Editing a nanobody against a bacterial PilZ domain

The starting design is a 112-residue nanobody with no settled position on its target, a PilZ domain-containing protein from Bradyrhizobium. The structures and the effect of every edit described here come from computer prediction, not measurement.

The target sequence: MEQKGSHSTRIPKSGSISFGHSKADCLIRSISAYGAALDIVGDGKIPDDFALTVIPDGDLRRCAVVWRKDKRIAVAFY

The starting nanobody: EVQLVESGGGLVQAGGSLRLSCVASGITISGDLLAWYRQPPGNERDWVATIDDDDTYYADSVKGRFTVSRDNAKNTLYLQMNSLEPEDTATYYCWDIDNNIWGQGTLVTVSS

Here is the predicted structure of the unmutated complex.
């Protein structure tokens, strides 16, 4: 998704978070070329580094957590 | 039109200070999760700081030197940068994470 200063995310996409042998589902509230905001589905703990795949279209992206509260996580891509 | 506009960049000597501003129009940023990123010349955009109401978070490279804050009455996000180093040279961007809106950037050049 190209960043153009757009105001809204039209439809939340699903994501898959991978770390080690574990996976977790998430909803992607917003995403840009540089980072994303995620809502974690389920009760698993998510580490500070993980891979994100945007369902169904996306490539794997490496993520560093830059903020978290409850099930909400913001990440930077690197 | 909804936009974020950064300002306050410029040329500064190492050891100096600058305060960057990010003014929002068309939306209210009060209560939003907001961040500063920077892009050094020829490199990828890197996270600098995040603010969530009362809580602030910093990249290790800027801890103790940079302070993020906001002024809700002015609909403005700030980055106070102290003890600047040549490695802080970059274009600085603000990001409203909740609304997925980025500014266009302000250039900071730190000379040795």
């Amino acid at each position: 998704m190209e960043q153009k200063g757009s105001h809204s995310t039209r439809i939340p996409k699903s994501g898959s978070i991978s770390f080690g042998h574990s996976k977790a589902d998430c909803l992607i509230r917003s995403i840009s070329a540089y980072g994303a905001a995620l809502d974690i589905v389920g009760d698993g703990k998510i580490p500070d580094d993980f891979a994100l795949t945007v369902i169904p279209d996306g490539d794997l992206r490496r993520c560093a957590v830059v903020w978290r509260k409850d099930k909400r996580i913001a990440v930077a891509f690197y | 039109e909804v936009q974020l506009v950064e300002s306050g960049g410029g040329l500064v000597q190492a050891g100096g200070s600058l305060r960057l501003s990010c003014v929002a129009s068309g939306i209210t940023i009060s209560g939003d999760l907001l961040a500063w990123y920077r892009q050094p010349p020829g490199n990828e955009r890197d996270w600098v700081a995040t603010i969530d109401d009362d809580d602030t978070y910093y990249a290790d490279s800027v801890k103790g030197r940079f302070t993020v804050s906001r002024d809700n009455a002015k609909n403005t996000l700030y980055l106070q940068m102290n003890s600047l180093e040549p490695e802080d040279t970059a274009t600085y961007y603000c990001w409203d994470i909740d609304n997925n809106i980025w500014g266009q950037g302000t250039l900071v050049t730190v000379s040795s």

Residues are numbered sequentially along each chain, not by an antibody scheme. Each trial edits the template, meaning the best design so far, and is compared with it.

Trial 1 makes Leu33→Pro in CDR1 and Ile101→Glu in CDR3, two of the nanobody's three variable loops. With the template's position uncertain, neither old residue has contacts we can assign. Predicted affinity is essentially unchanged. The variant cannot be placed reliably either, and the starting design remains the template.

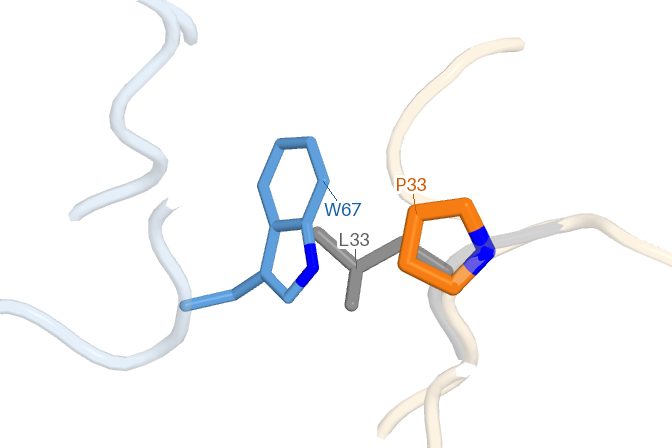
Leu33→Pro and target Trp67, with the old binder laid onto the new pose, the old side chain in gray, the new one in orange and the target in blue. These views use one predicted model apiece and draw its polar contacts as dashes; the description keeps to bonds found in a majority of the models.

Trial 2 changes two CDR3 residues with no known partners, Ile97→Val and Ile101→Leu. The pair is expected to reduce affinity and is dropped. Both positions stay hydrophobic, and there are no dependable contacts to explain the loss.

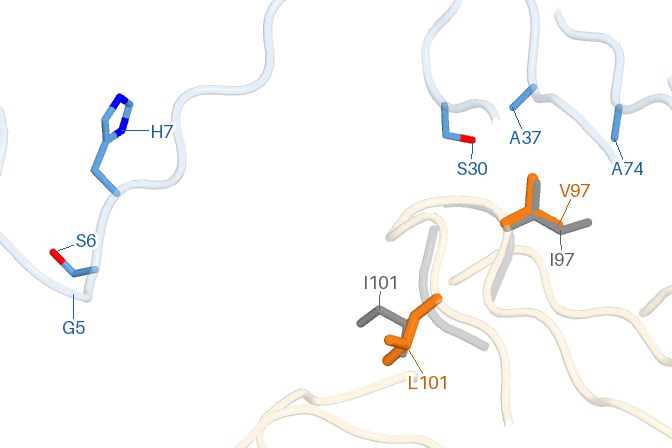
Ile97→Val and Ile101→Leu, with target residues including Ser30, Ala37 and Ala74.

Trial 3 combines Thr50→Asn in CDR2 with Ile97→Asn. Predicted affinity falls, so the template stands. Position 97 trades a hydrocarbon side chain for a polar amide, but without a trustworthy pose the cause stays open.

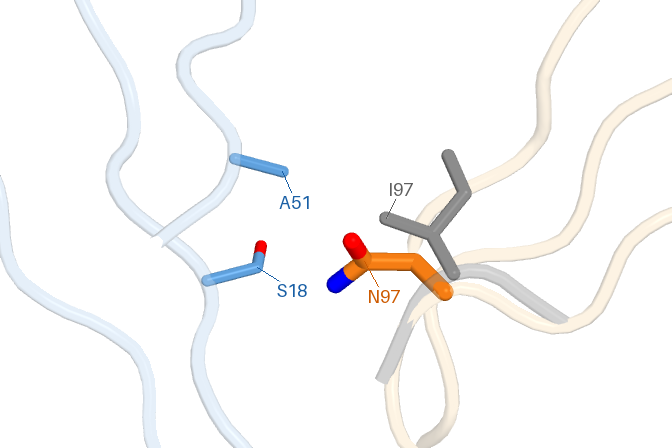
Ile97→Asn with target Ser18 and Ala51, the old binder laid onto the new pose.

In trial 4, Asp55→Asn removes a negative charge from CDR2, and Asn100→Val removes an amide from CDR3. Lower affinity is expected, and neither edit is kept. How the two proteins meet is still unclear.

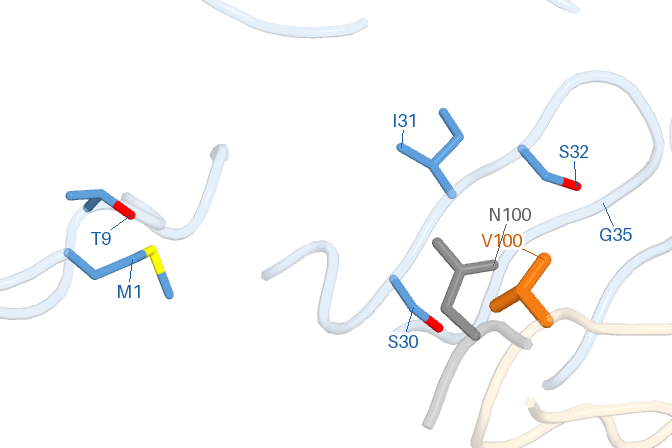
Asn100→Val, with target residues including Ser30, Ile31 and Ser32.

Trial 5 adds a large aromatic side chain to CDR2 with Thr50→Trp and takes one from CDR3 with Trp95→Leu. This too is expected to reduce affinity and is set aside, with no reliable complex to show why.

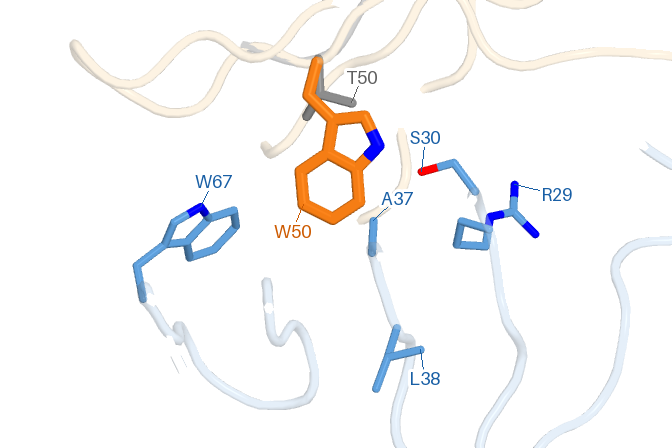
Thr50→Trp with target residues including Arg29, Ala37 and Trp67, the old binder laid onto the new pose.

Trial 6 pairs Ser30→Glu in the binder's CDR1 with Asp52→Ile in CDR2, again with no established contacts beforehand. The edits are expected to enhance affinity, and the variant becomes the template. It has a definite pose, in which Ile52 rests against target Trp67 while Glu30 makes no lasting contact. Replacing a carboxylate beside a largely nonpolar ring plausibly helps, although the two edits cannot be separated.

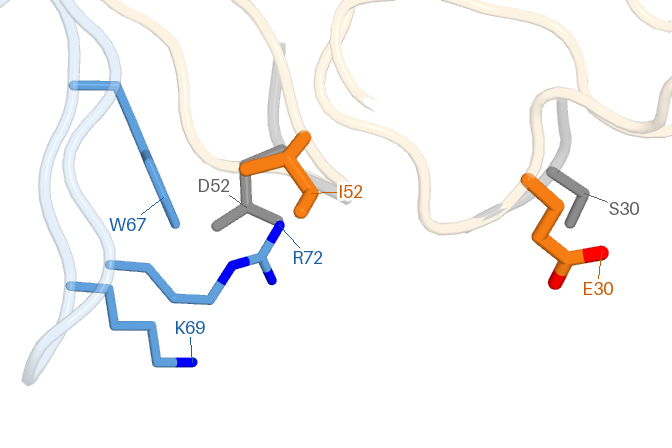
Asp52→Ile and Ser30→Glu, with target Trp67, Lys69 and Arg72.

Trial 7 tries Asp55→Tyr and Tyr57→Leu, both in CDR2. In the template, Asp55 hydrogen-bonds to target Trp67, and Tyr57 lies against target Val66 and Trp67. Predicted affinity drops steeply, and the edits are discarded. The pose becomes uncertain again, perhaps because a short hydrogen-bond acceptor and a well-placed ring are replaced at once.

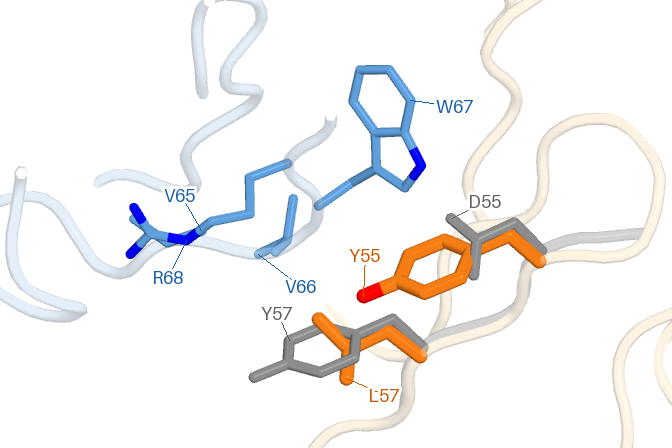
Tyr57→Leu and Asp55→Tyr, with target Val65, Val66, Trp67 and Arg68.

Trial 8 turns to CDR3 with Asp98→Thr and Asn100→Val. Asp98 forms a salt bridge with target Arg72, while Asn100 touches target Ser30 and hydrogen-bonds to the backbone of target Ile31. The change is expected to reduce affinity greatly, so the template is retained. The variant has no clear placement. Threonine lacks the charge and valine's side chain cannot hydrogen-bond, and either loss could be responsible.

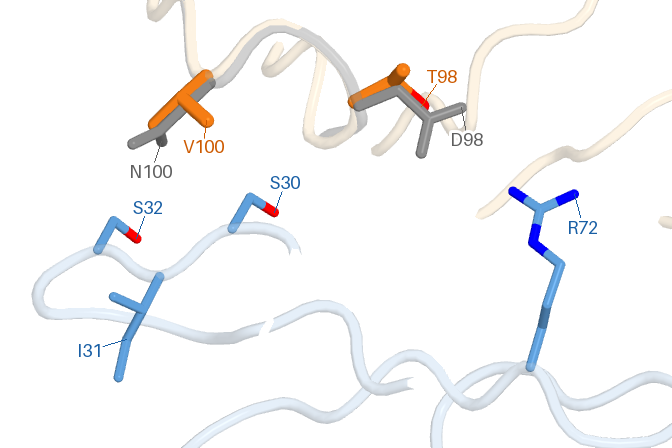
Asn100→Val and Asp98→Thr with target Ser30, Ile31, Ser32 and Arg72, the variant laid onto the earlier design's pose.

Trial 9 makes Thr50→Ile and Asn100→Tyr. Thr50 sits against target Trp67, and Asn100 meets target Ser30 and Ile31. Much weaker binding is predicted, and the pair is dropped. The new contacts cannot be trusted, but both edits enlarge a small polar residue where there may be little room to spare.

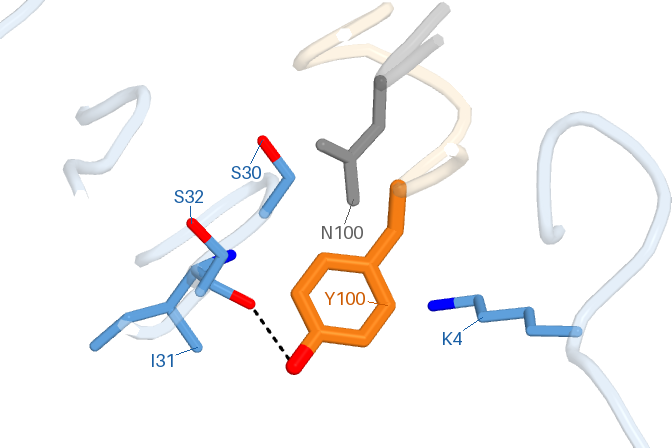
Asn100→Tyr, with target Lys4, Ser30, Ile31 and Ser32.

Trial 10 combines Thr50→Trp, next to target Trp67, with Trp95→Thr, where the old ring covers target Ser32 and Gly35. A large reduction in affinity is expected, and the template holds. The variant loses its defined pose. Small residues such as serine and glycine let a flat ring lie close to the backbone, a fit threonine probably cannot match, and Trp50 may also crowd the target.

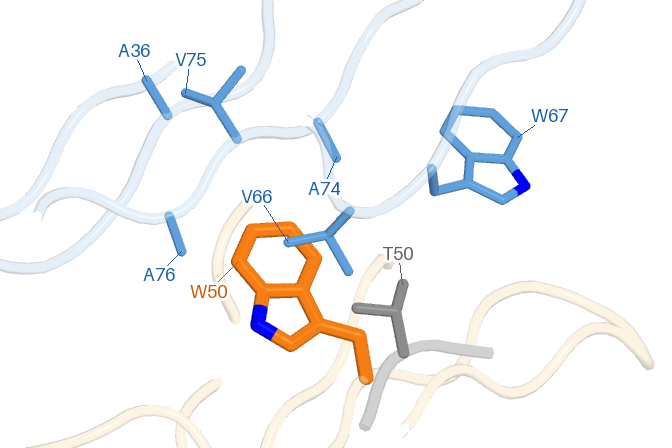
Thr50→Trp, with target residues including Val66, Trp67 and Ala76.

Trial 11 makes a single edit, Asp55→Glu, at the residue that hydrogen-bonds to target Trp67. It is expected to reduce affinity sharply and is not kept. The binder can no longer be positioned with confidence. Glutamate has the same charge and is just one carbon longer, which suggests that reach and geometry matter here and that charge alone is not enough.

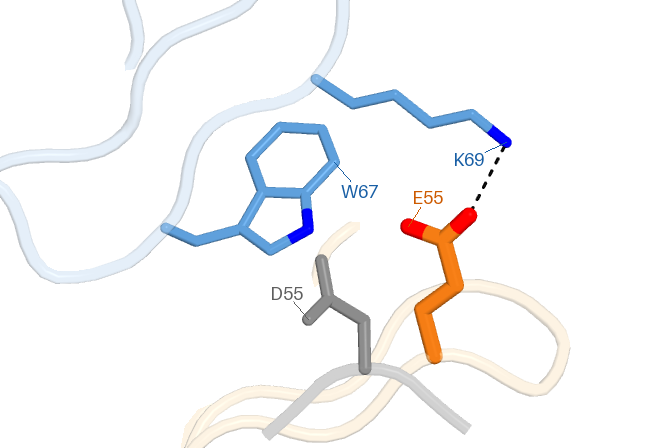
Asp55→Glu, with target Trp67 and Lys69.

Trial 12 tries Ile52→Met and Tyr57→Phe. Both old residues touch target Trp67, and Tyr57 also touches target Val66. Together the edits are expected to enhance affinity greatly, and both enter the template. The new side chains keep the same partners, so the contacts alone do not explain the gain. Flexible methionine may fit more easily than branched isoleucine, or a ring without a hydroxyl may better suit this nonpolar patch.

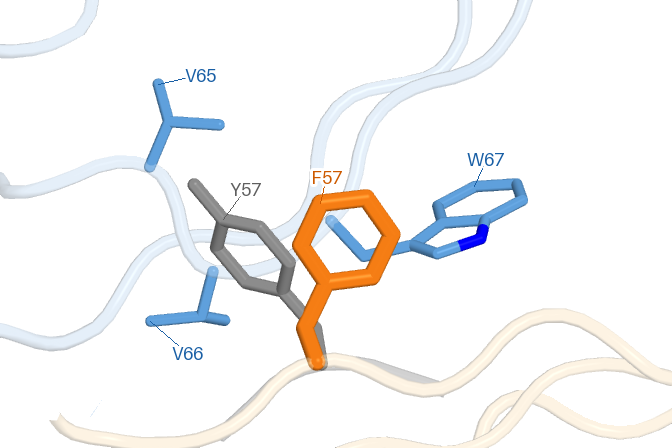
Tyr57→Phe, with target Val65, Val66 and Trp67.

Trial 13 tests Ile97→Val alone. Ile97 makes a backbone hydrogen bond to target Ser30 and leans on target Ala37. Predicted affinity declines, so isoleucine stays. Valine keeps the hydrogen bond but loses the Ala37 contact, while binder Leu33 gains one with target Ala74. The shorter side chain likely fills the space less well.

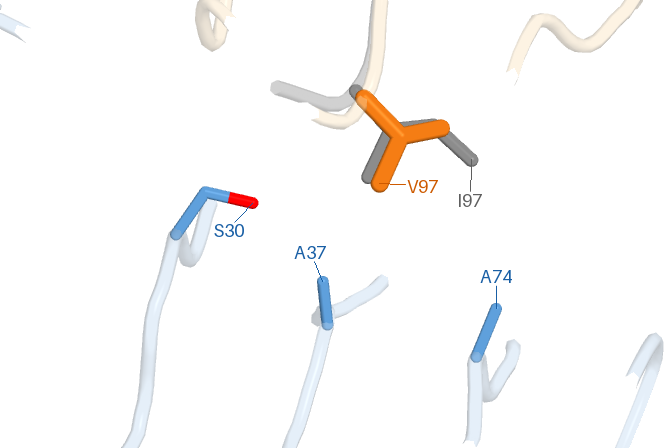
Ile97→Val, with target Ser30, Ala37 and Ala74.

In trial 14, Met52→Gly removes a side chain that rests on target Trp67. The edit is expected to enhance affinity and is carried forward. Glycine only grazes Trp67, but binder Asp55 now packs against that ring as well as hydrogen-bonding to it. The extra room or backbone freedom may let CDR2 settle more closely around the tryptophan.

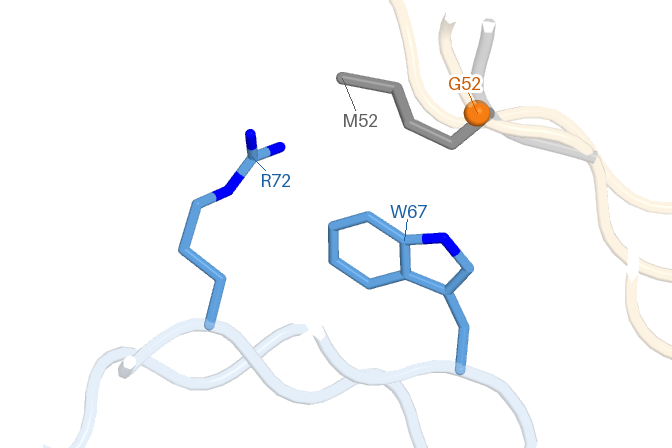
Met52→Gly, with target Trp67 and Arg72.

Trial 15 makes Leu33→Gln and Asp55→Ser. Both old residues lie against target Trp67, with Asp55 also supplying its hydrogen bond. Expected affinity is far lower, and the template is unchanged. No reliable pose emerges. Glutamine brings polarity to a hydrophobic contact and serine may be too short to stand in for aspartate, so either could disturb the fit.

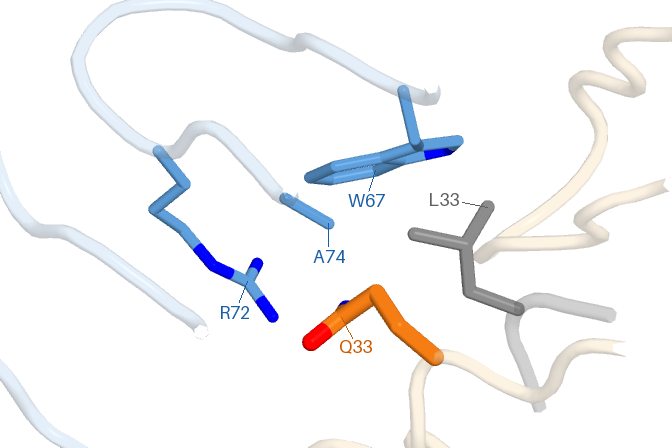
Leu33→Gln, with target Trp67, Arg72 and Ala74.

Trial 16 pairs Gly52→Leu with Trp95→Ser. Gly52 hardly reaches target Trp67, whereas Trp95 lies across target Ser32 and Gly35. The pair is expected to reduce affinity severely and is rejected. Leu52 packs against Trp67, but Ser95 finds no consistent partner. Binder Asp55 exchanges its hydrogen bond to Trp67 for a salt bridge with target Lys69, and binder Asn100 and Trp102 lose their packing against target Ser30 and Ser32, respectively. Added bulk in CDR2 and a missing ring in CDR3 may each unsettle their neighbors.

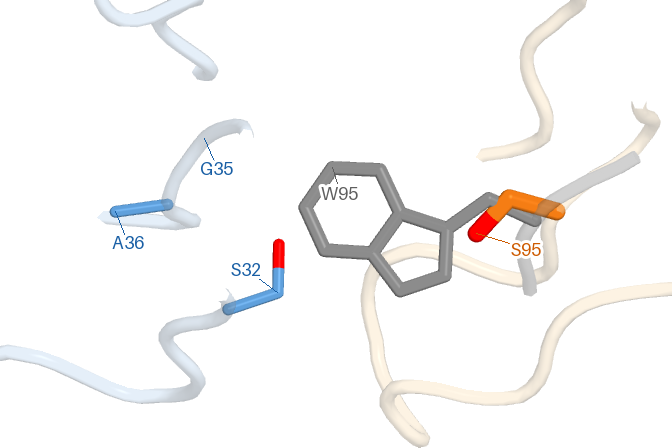
Trp95→Ser, with target Ser32, Gly35 and Ala36.

The best design overall comes from trial 14. It differs from the start by Ser30→Glu, Asp52→Gly and Tyr57→Phe, has a confidently modeled interface, and is expected to bind far more strongly.

Its sequence: EVQLVESGGGLVQAGGSLRLSCVASGITIEGDLLAWYRQPPGNERDWVATIGDDDTFYADSVKGRFTVSRDNAKNTLYLQMNSLEPEDTATYYCWDIDNNIWGQGTLVTVSS

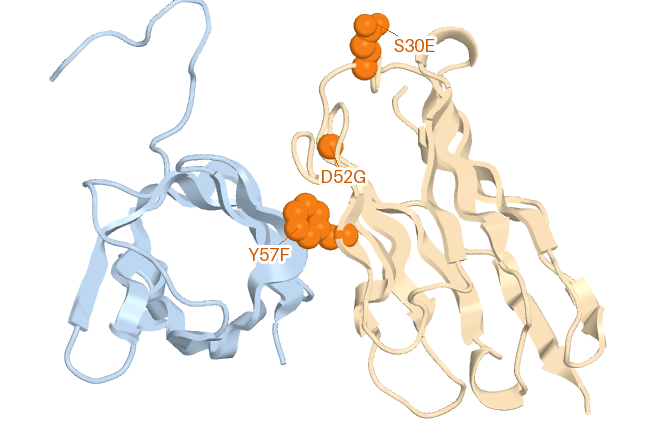
The whole final complex, with the target in pale blue, the binder in pale orange and the side chains that differ from the start as orange spheres.

The predictions favor a binder that surrounds target Trp67, using Leu33, Thr50, Asp55 and Phe57. That means a hydrophobic side chain at 33, an aromatic ring at 57 that also covers target Val66, and a compact threonine at 50, which hydrogen-bonds to the Val66 backbone. Single edits give the clearest evidence: aspartate is strongly preferred to glutamate at 55, and glycine is preferred to methionine at 52.

Along target Ser30 to Gly35, the predictions favor a broad ring at binder position 95, isoleucine over valine at 97, and a hydrogen-bonding asparagine at 100, with Asp98 reaching target Arg72. Apart from position 97, these preferences rest on contacts and paired edits. Untested framework residues complete the interface: binder Tyr37, Arg45 and Trp102 gather around target Tyr34, and binder Trp47 meets target Val66 and Ala76. The changes to avoid, on this computed evidence, are adding bulk at binder positions 50 or 52, stripping the rings from 57 or 95, and replacing the short polar side chains at 55, 98 and 100.